Client: The target is a DUF2712 domain-containing protein from Bifidobacterium mongoliense: MYAWSNTYRTPPRAKQDRSSSYVKLNAKSNGGSIWAWIETPSSTNVGTAVVNVGVGQQRFITQNVYENGYRQALLGVSDANSDLAAAKVSGVWSSDSV

The starting minibinder is: EEEEEEEEEDPDVVRLVRSARRTARELAARGMSNPNAFVIYRRGGKTIVKSYAAANGKDEEQVQEVEEEN

Modelled complex:
Amino acid sequence: MYAWSNTYRTPPRAKQDRSSSYVKLNAKSNGGSIWAWIETPSSTNVGTAVVNVGVGQQRFITQNVYENGYRQALLGVSDANSDLAAAKVSGVWSSDSV
Amino acid sequence: EEEEEEEEEDPDVVRLVRSARRTARELAARGMSNPNAFVIYRRGGKTIVKSYAAANGKDEEQVQEVEEEN
């Protein structure tokens, strides 16, 4: 599933080791799911998985941020329903799952 | 002064932030490295992305506004 033109990115956080990143979707007012992935501030080419996360679900996101020499990561998010205009989304993420 | 000076958040957003921050604190207590609550919502034609680190029981809010692209 390719993202719509509307993708959103969190502020970056430190990436401290090779561990997978983590995301949990707590709530999404229009239901359904999100797509989530990992970027760095300067590059999207870090081998990130793109995972589908339903409400209440959590996923680990593999990527090569640390391995490629970057030390910051951020979460990219898009609405899998293509209906983000009225959506309110909340969850938790971490750059390093450990 | 009766009128709130700062722009008040939608009550639903406040609730979502509070719940997500609780989840992040629970994950940190279980040993997860630097969990962050995040909230994404629209206001005034813009999308607001907020992130909250669950450090030492004091949450620090970071806010990023993102203009919609065509």

Where do they meet?

Consultant: The binder's first strand pairs with the target's backbone at Val89, Gly91 and Trp93. Its helix lies against target Lys88, Val92 and Tyr22, while its other strands reach target Tyr8, Pro11 and Arg13. All structures and binding effects here are computed, with no experimental test.

Client: What does the binder variant Leu16Met + Ser19Asp + Asn34Asp do?

Consultant: In the helix, Leu16 rests on target Lys88 and Ser19 grazes Asn26; loop residue Asn34 skims target Arg13. The modelled interface improves, making this the parent sequence, on which further mutations build. Met16 adds target Ala27, Val89 and Ser90, and Asp34 forms a salt bridge with Arg13. Flexible reach and charge pairing may both contribute.

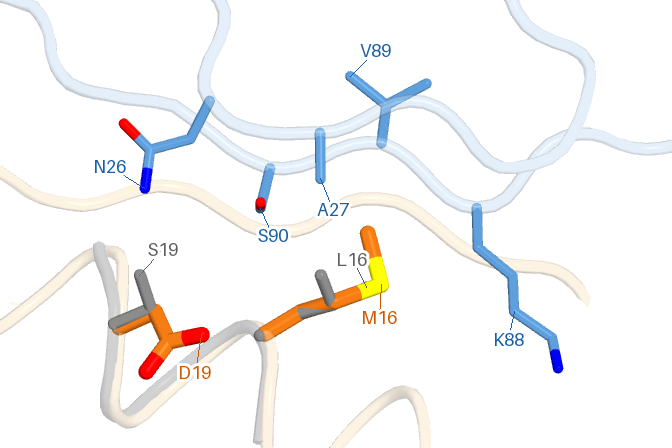
Leu16Met + Ser19Asp near target Asn26, Lys88 and Ser90, with old side chains gray, new ones orange and target residues blue. Here and below, any dashes link polar atoms that lie close in one sampled model; a bond that most other predictions lack is treated as absent in the text.

Client: And Val13Asp + Leu27Lys + Asn36His?

Consultant: Helical Val13 brushes target Lys88, Leu27 covers Tyr22 and Val92, and first-strand Asn36 meets Arg13. The variant is predicted to be deleterious. Asp13 pairs with Lys88 and His36 hydrogen-bonds to Arg13, but Lys27 trades nonpolar packing for hydrogen bonds, possibly a poor exchange.

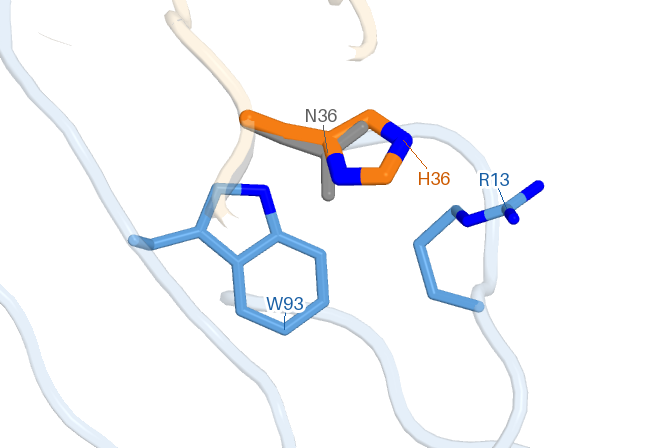
Asn36His beside target Arg13 and Trp93.

Client: What about Met16Ala + Ser33Glu + Asp34Thr + Val39Ala?

Consultant: Met16 and first-strand Val39 contact target Ser90, Ser33 skims Asp96, and Asp34 pairs with Arg13. The modelled interface deteriorates. Both alanines lose packing, the salt bridge disappears, and Glu33 brings negative charge near Asp96; any could be responsible.

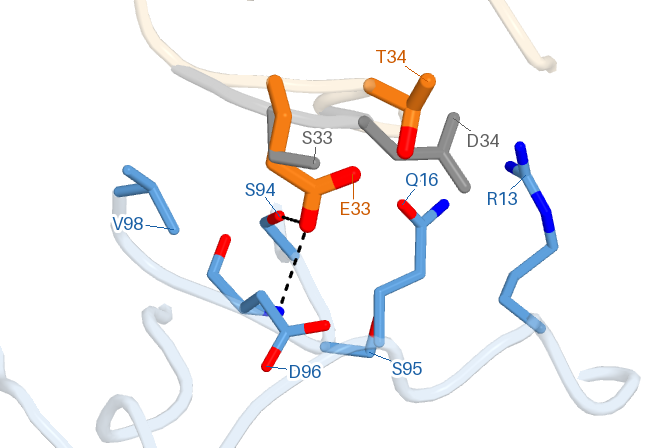
Ser33Glu + Asp34Thr near target Arg13 and Asp96.

Client: How does Met16Gln + Ala20Tyr + Ala37Leu fare?

Consultant: Met16 reaches target Ala27 and Lys88 through Ser90; both alanines lightly touch Gly91 and Val92. The prediction is strongly deleterious. Gln16 keeps only Ser90, Tyr20 finds no stable partner, and binder Thr23 and Ala24 leave Val92. Added bulk may displace the helix.

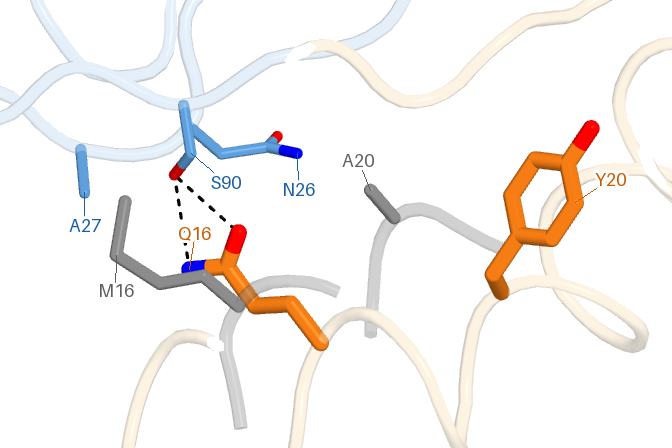
Met16Gln + Ala20Tyr near target Asn26, Ala27 and Ser90, with the old binder overlaid on the new pose.

Client: And Asp19Lys + Leu27Asn + Arg42His + Ser51Asp?

Consultant: Asp19 grazes target Asn26, Leu27 covers Tyr22 and Val92, and strand residues Arg42 and Ser51 meet target Ala86 and Pro11. The modelled interface deteriorates sharply. His42 keeps Ala86, Asp51 takes over Asp34's salt bridge, and Asn27 only hydrogen-bonds to Tyr22. Lost leucine packing is one plausible cause.

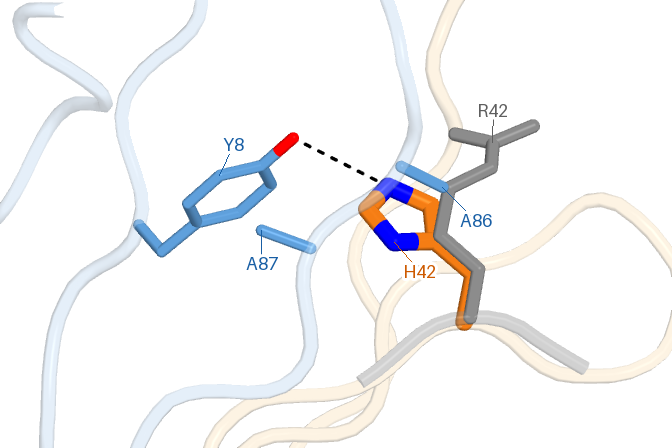
Arg42His near target Tyr8, Ala86 and Ala87.

Client: What happens with Ser33Thr + Ala37Met + Phe38Ile?

Consultant: Ser33 and Ala37 make glancing contacts, whereas first-strand Phe38 nestles among target Val23, Leu75 and Ser90 through Trp93. This is predicted to be deleterious. Ile38 preserves backbone pairing but packs only against target Thr10 and Trp93, suggesting the ring fills this hydrophobic space better.

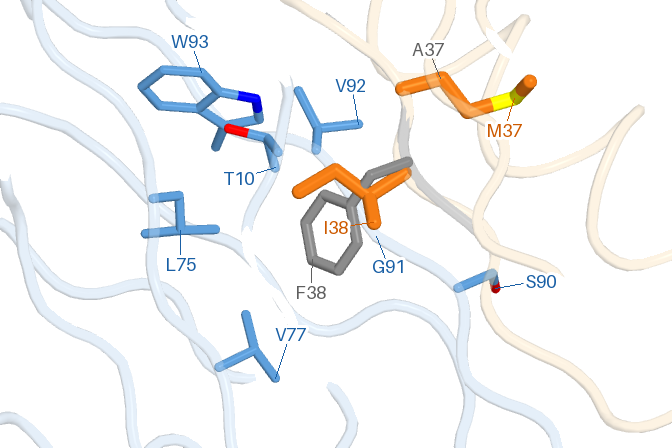
Phe38Ile + Ala37Met near target Leu75, Gly91 and Trp93.

Client: And Asp10Asn + Asp12Glu + Val39Ala + Glu68Gly?

Consultant: Both aspartates, around the helix's start, pair with target Lys88; Val39 contacts Ser90, and loop residue Glu68 hydrogen-bonds to Tyr8. The prediction is neutral, so the parent sequence stays. Glu12 still touches Lys88, but the salt bridges, Val39's packing and Glu68's hydrogen bond go, so these look dispensable.

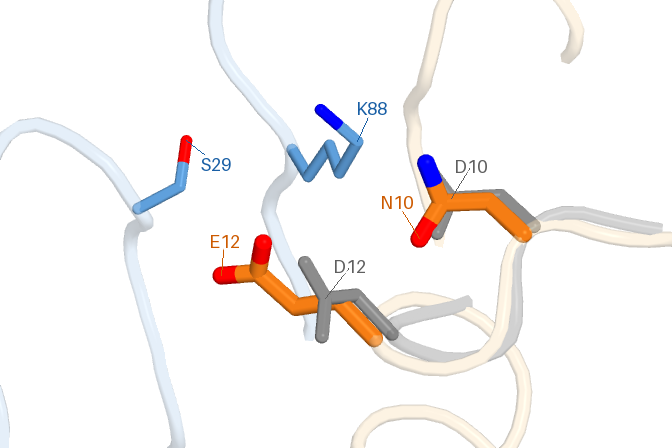
Asp12Glu + Asp10Asn near target Ser29 and Lys88.

Client: What of Ile40Phe + Gln62Trp + Glu68Tyr?

Consultant: First-strand Ile40 sits against target Tyr8 and Val77, third-strand Gln62 against Pro11, and Glu68 bonds to Tyr8. The modelled interface scores much the same, and nothing is kept. Phe40 adds target Thr10 and Val89, Trp62 retains Pro11, and Tyr68 loses the hydrogen bond. Extra aromatic surface apparently brings no net gain.

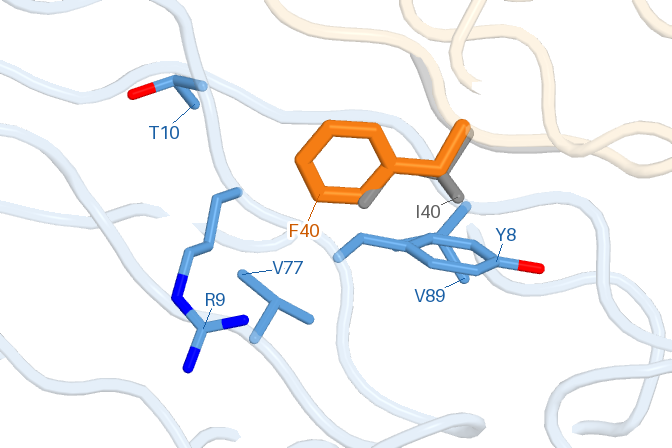
Ile40Phe among target Tyr8, Thr10, Val77 and Val89.

Client: And Glu1Ser + Val14Arg + Gln62Thr + Gln64Ile?

Consultant: Glu1 and Val14 lack stable target contacts; on the third strand, Gln62 meets target Pro11 and Gln64 brushes Arg9. Predicted to be beneficial, this becomes the parent sequence. Ile64 joins Thr62 against Pro11, whose nonpolar ring plausibly suits it, though no mutation is isolated.

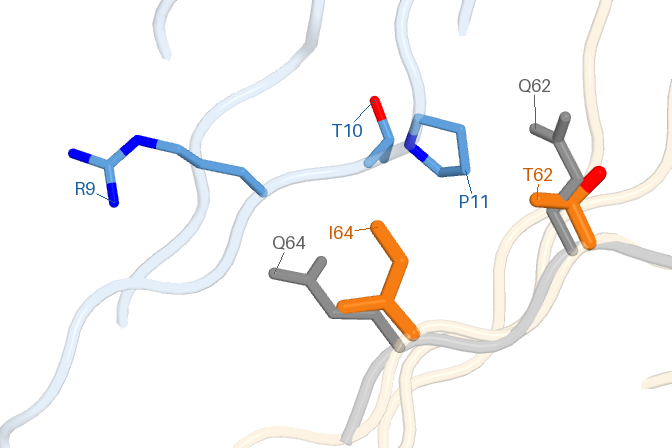
Gln64Ile + Gln62Thr near target Arg9 and Pro11.

Client: How about Ala20Gln + Ala24Met + Val39Thr + Ile64Pro?

Consultant: Ala20 skims target Val92, Ala24 rests on it, Val39 meets Ser90, and Ile64 covers Pro11. The modelled interface deteriorates greatly. Gln20 bonds to target Gly91's backbone, but binder Leu27 loses Val92 and Pro64 loses Pro11. Larger residues may crowd the helix, and proline may distort the strand.

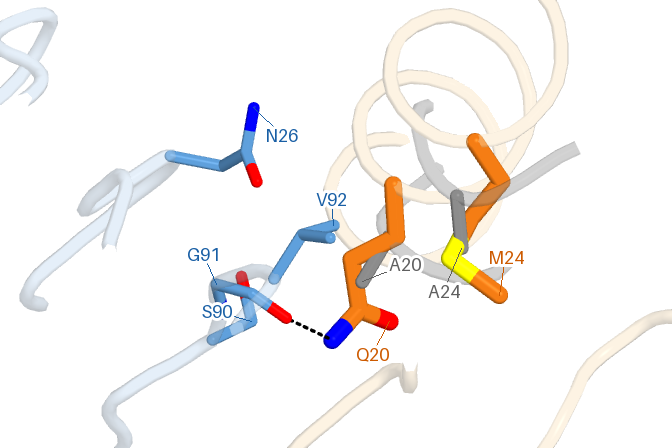
Ala20Gln + Ala24Met beside target Gly91 and Val92.

Client: And Asp10Glu + Asp19Ser + Pro35Gly + Ile40Asn?

Consultant: Asp10 pairs with target Lys88, Asp19 and Pro35 make marginal contacts, and Ile40 touches target Tyr8 and Val77. The variant is predicted to be highly deleterious. Glu10 loses its salt bridge and polar Asn40 loses Val77. Binder Met32's packing and Asp34's salt bridge also vanish, perhaps because glycine loosens their loop.

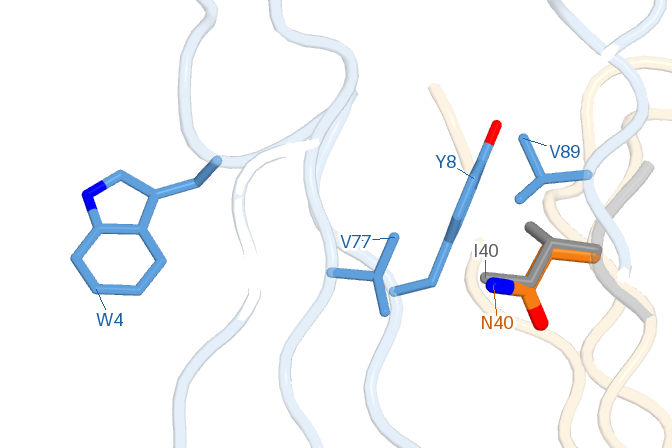
Ile40Asn among target Tyr8, Val77 and Val89.

Client: What does Thr23Ile + Val49Ile + Ala54Val do?

Consultant: Helical Thr23 hydrogen-bonds to target Asn26 and touches Val92, second-strand Val49 grazes Tyr8, and loop residue Ala54 has no lasting partner. The modelled interface improves, and all three enter the parent sequence. Ile23 lies against Asn26 and Val92, and Ile49 reaches Tyr8. Added nonpolar packing probably outweighs the lost hydrogen bond.

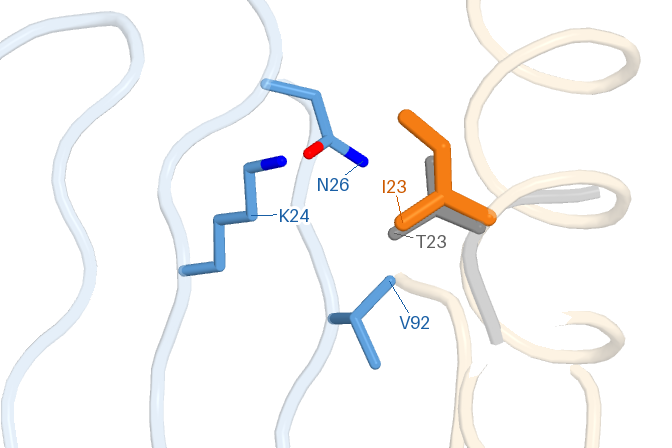
Thr23Ile beside target Lys24, Asn26 and Val92.

Client: And Met32Trp + Asp34Ser + Ile40Phe + Thr47Phe?

Consultant: Loop residue Met32 covers target Tyr22 and Ser94, Asp34 pairs with Arg13, and Ile40 and second-strand Thr47 contact Tyr8. The predicted effect is deleterious. Each ring gains partners, but the Arg13 salt bridge and hydrogen bonds to Tyr8 disappear. Since Phe40 appears in a neutral variant, the other mutations seem likelier causes.

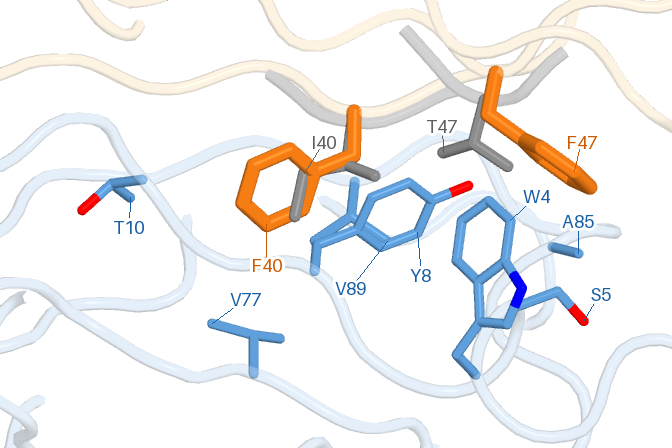
Ile40Phe + Thr47Phe near target Tyr8, Val77 and Ala85.

Client: What about Met32Arg + Val39Ala + Ile40Val?

Consultant: Met32 touches target Tyr22 and Ser94, Val39 meets Ser90, and Ile40 spans Tyr8 and Val77. Here the modelled interface deteriorates. Arg32 exchanges Ser94 for a bond to target Ser97's backbone, and shorter Val40 misses Val77. Either may matter more than Ala39, which an earlier variant tolerates.

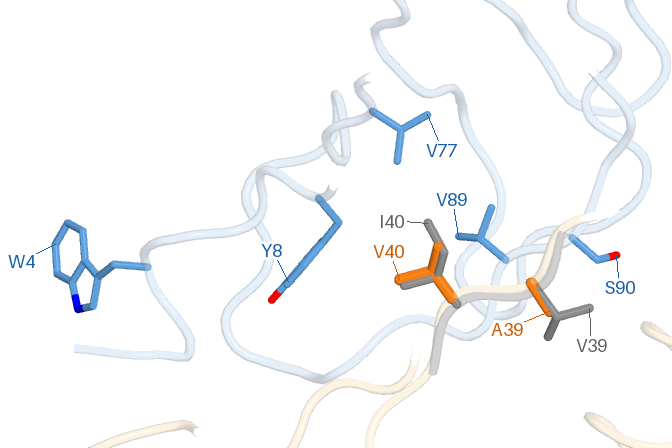
Ile40Val + Val39Ala near target Tyr8, Val77 and Ser90.

Client: And Asp34Thr + Asn36Gln + Ile49Val + Ser51Phe?

Consultant: Asp34 and Asn36 engage target Arg13, Ile49 meets Tyr8, and Ser51 meets Pro11. This is predicted to be severely deleterious. Thr34 and Gln36 gain hydrogen bonds, but the salt bridge goes and Val49 loses Tyr8. Binder Ile40, Thr62 and Val66 also shed contacts, perhaps because bulky Phe51 lifts the sheet.

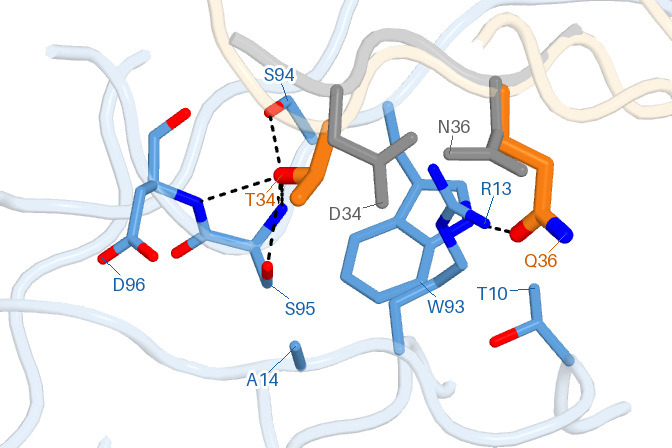
Asp34Thr + Asn36Gln near target Arg13, Trp93 and Ser94.

Client: How does Asp34Tyr + Ala37Trp + Ile40His + Ile49Ala fare?

Consultant: Asp34 pairs with target Arg13, Ala37 skims Val92, and both isoleucines contact Tyr8. The modelled interface deteriorates markedly. Tyr34 touches Arg13 without complementing its charge, Trp37 gains nothing, His40 loses Val77, and binder Thr47 and Val66 leave Tyr8. Lost charge pairing and poorer packing probably combine.

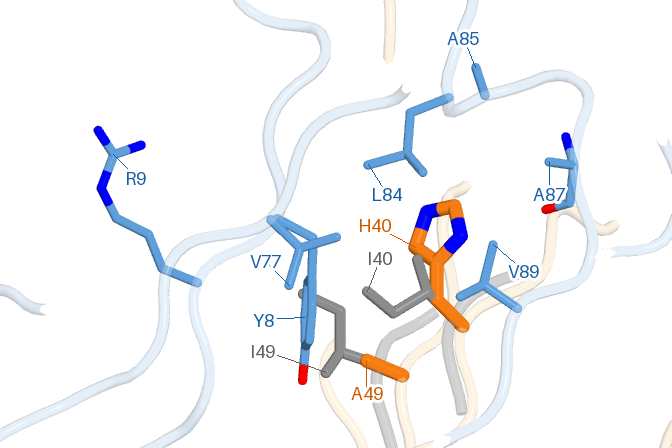
Ile40His + Ile49Ala near target Tyr8, Val77 and Leu84.

Client: Which design is best overall?

Consultant: The one carrying Glu1Ser + Val14Arg + Leu16Met + Ser19Asp + Thr23Ile + Asn34Asp + Val49Ile + Ala54Val + Gln62Thr + Gln64Ile. Its interface is confidently modelled and predicted to be far better than the starting one: SEEEEEEEEDPDVRRMVRDARRIARELAARGMSDPNAFVIYRRGGKTIIKSYAVANGKDEETVIEVEEEN

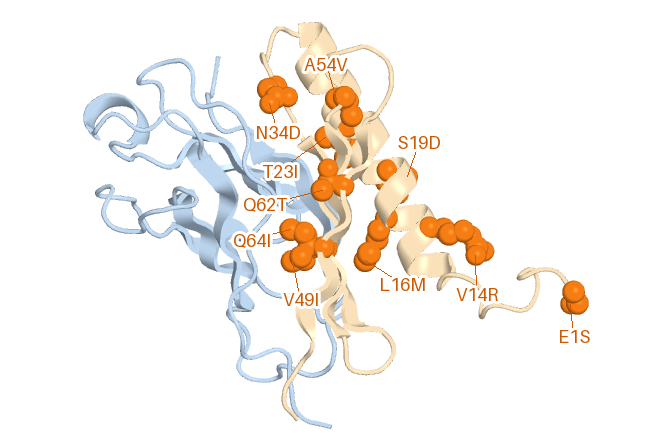
The final complex, with the target pale blue, the binder pale orange and mutated side chains as orange spheres.

Client: So what does this target want from a binder?

Consultant: The predictions favor a paired strand carrying aromatic Phe38 against target Leu75 and Trp93, with a hydrophobic residue at binder position 40 long enough to reach target Val77. They favor a nonpolar helix face: Met16 by target Ser90, Ile23 and Leu27 over Val92, and small residues at binder positions 20 and 24. In the binder's loop, Met32 suits target Tyr22 and acidic Asp34 complements Arg13, while on its sheet Ile49 and Ile64 cover target Tyr8 and Pro11.

They disfavor bulk beneath the helix, polar replacements at binder positions 27 and 40, proline in the third strand, and negative charge beside target Asp96. Salt bridges to target Lys88 appear optional. Because the mutations come in groups, each preference remains an inference.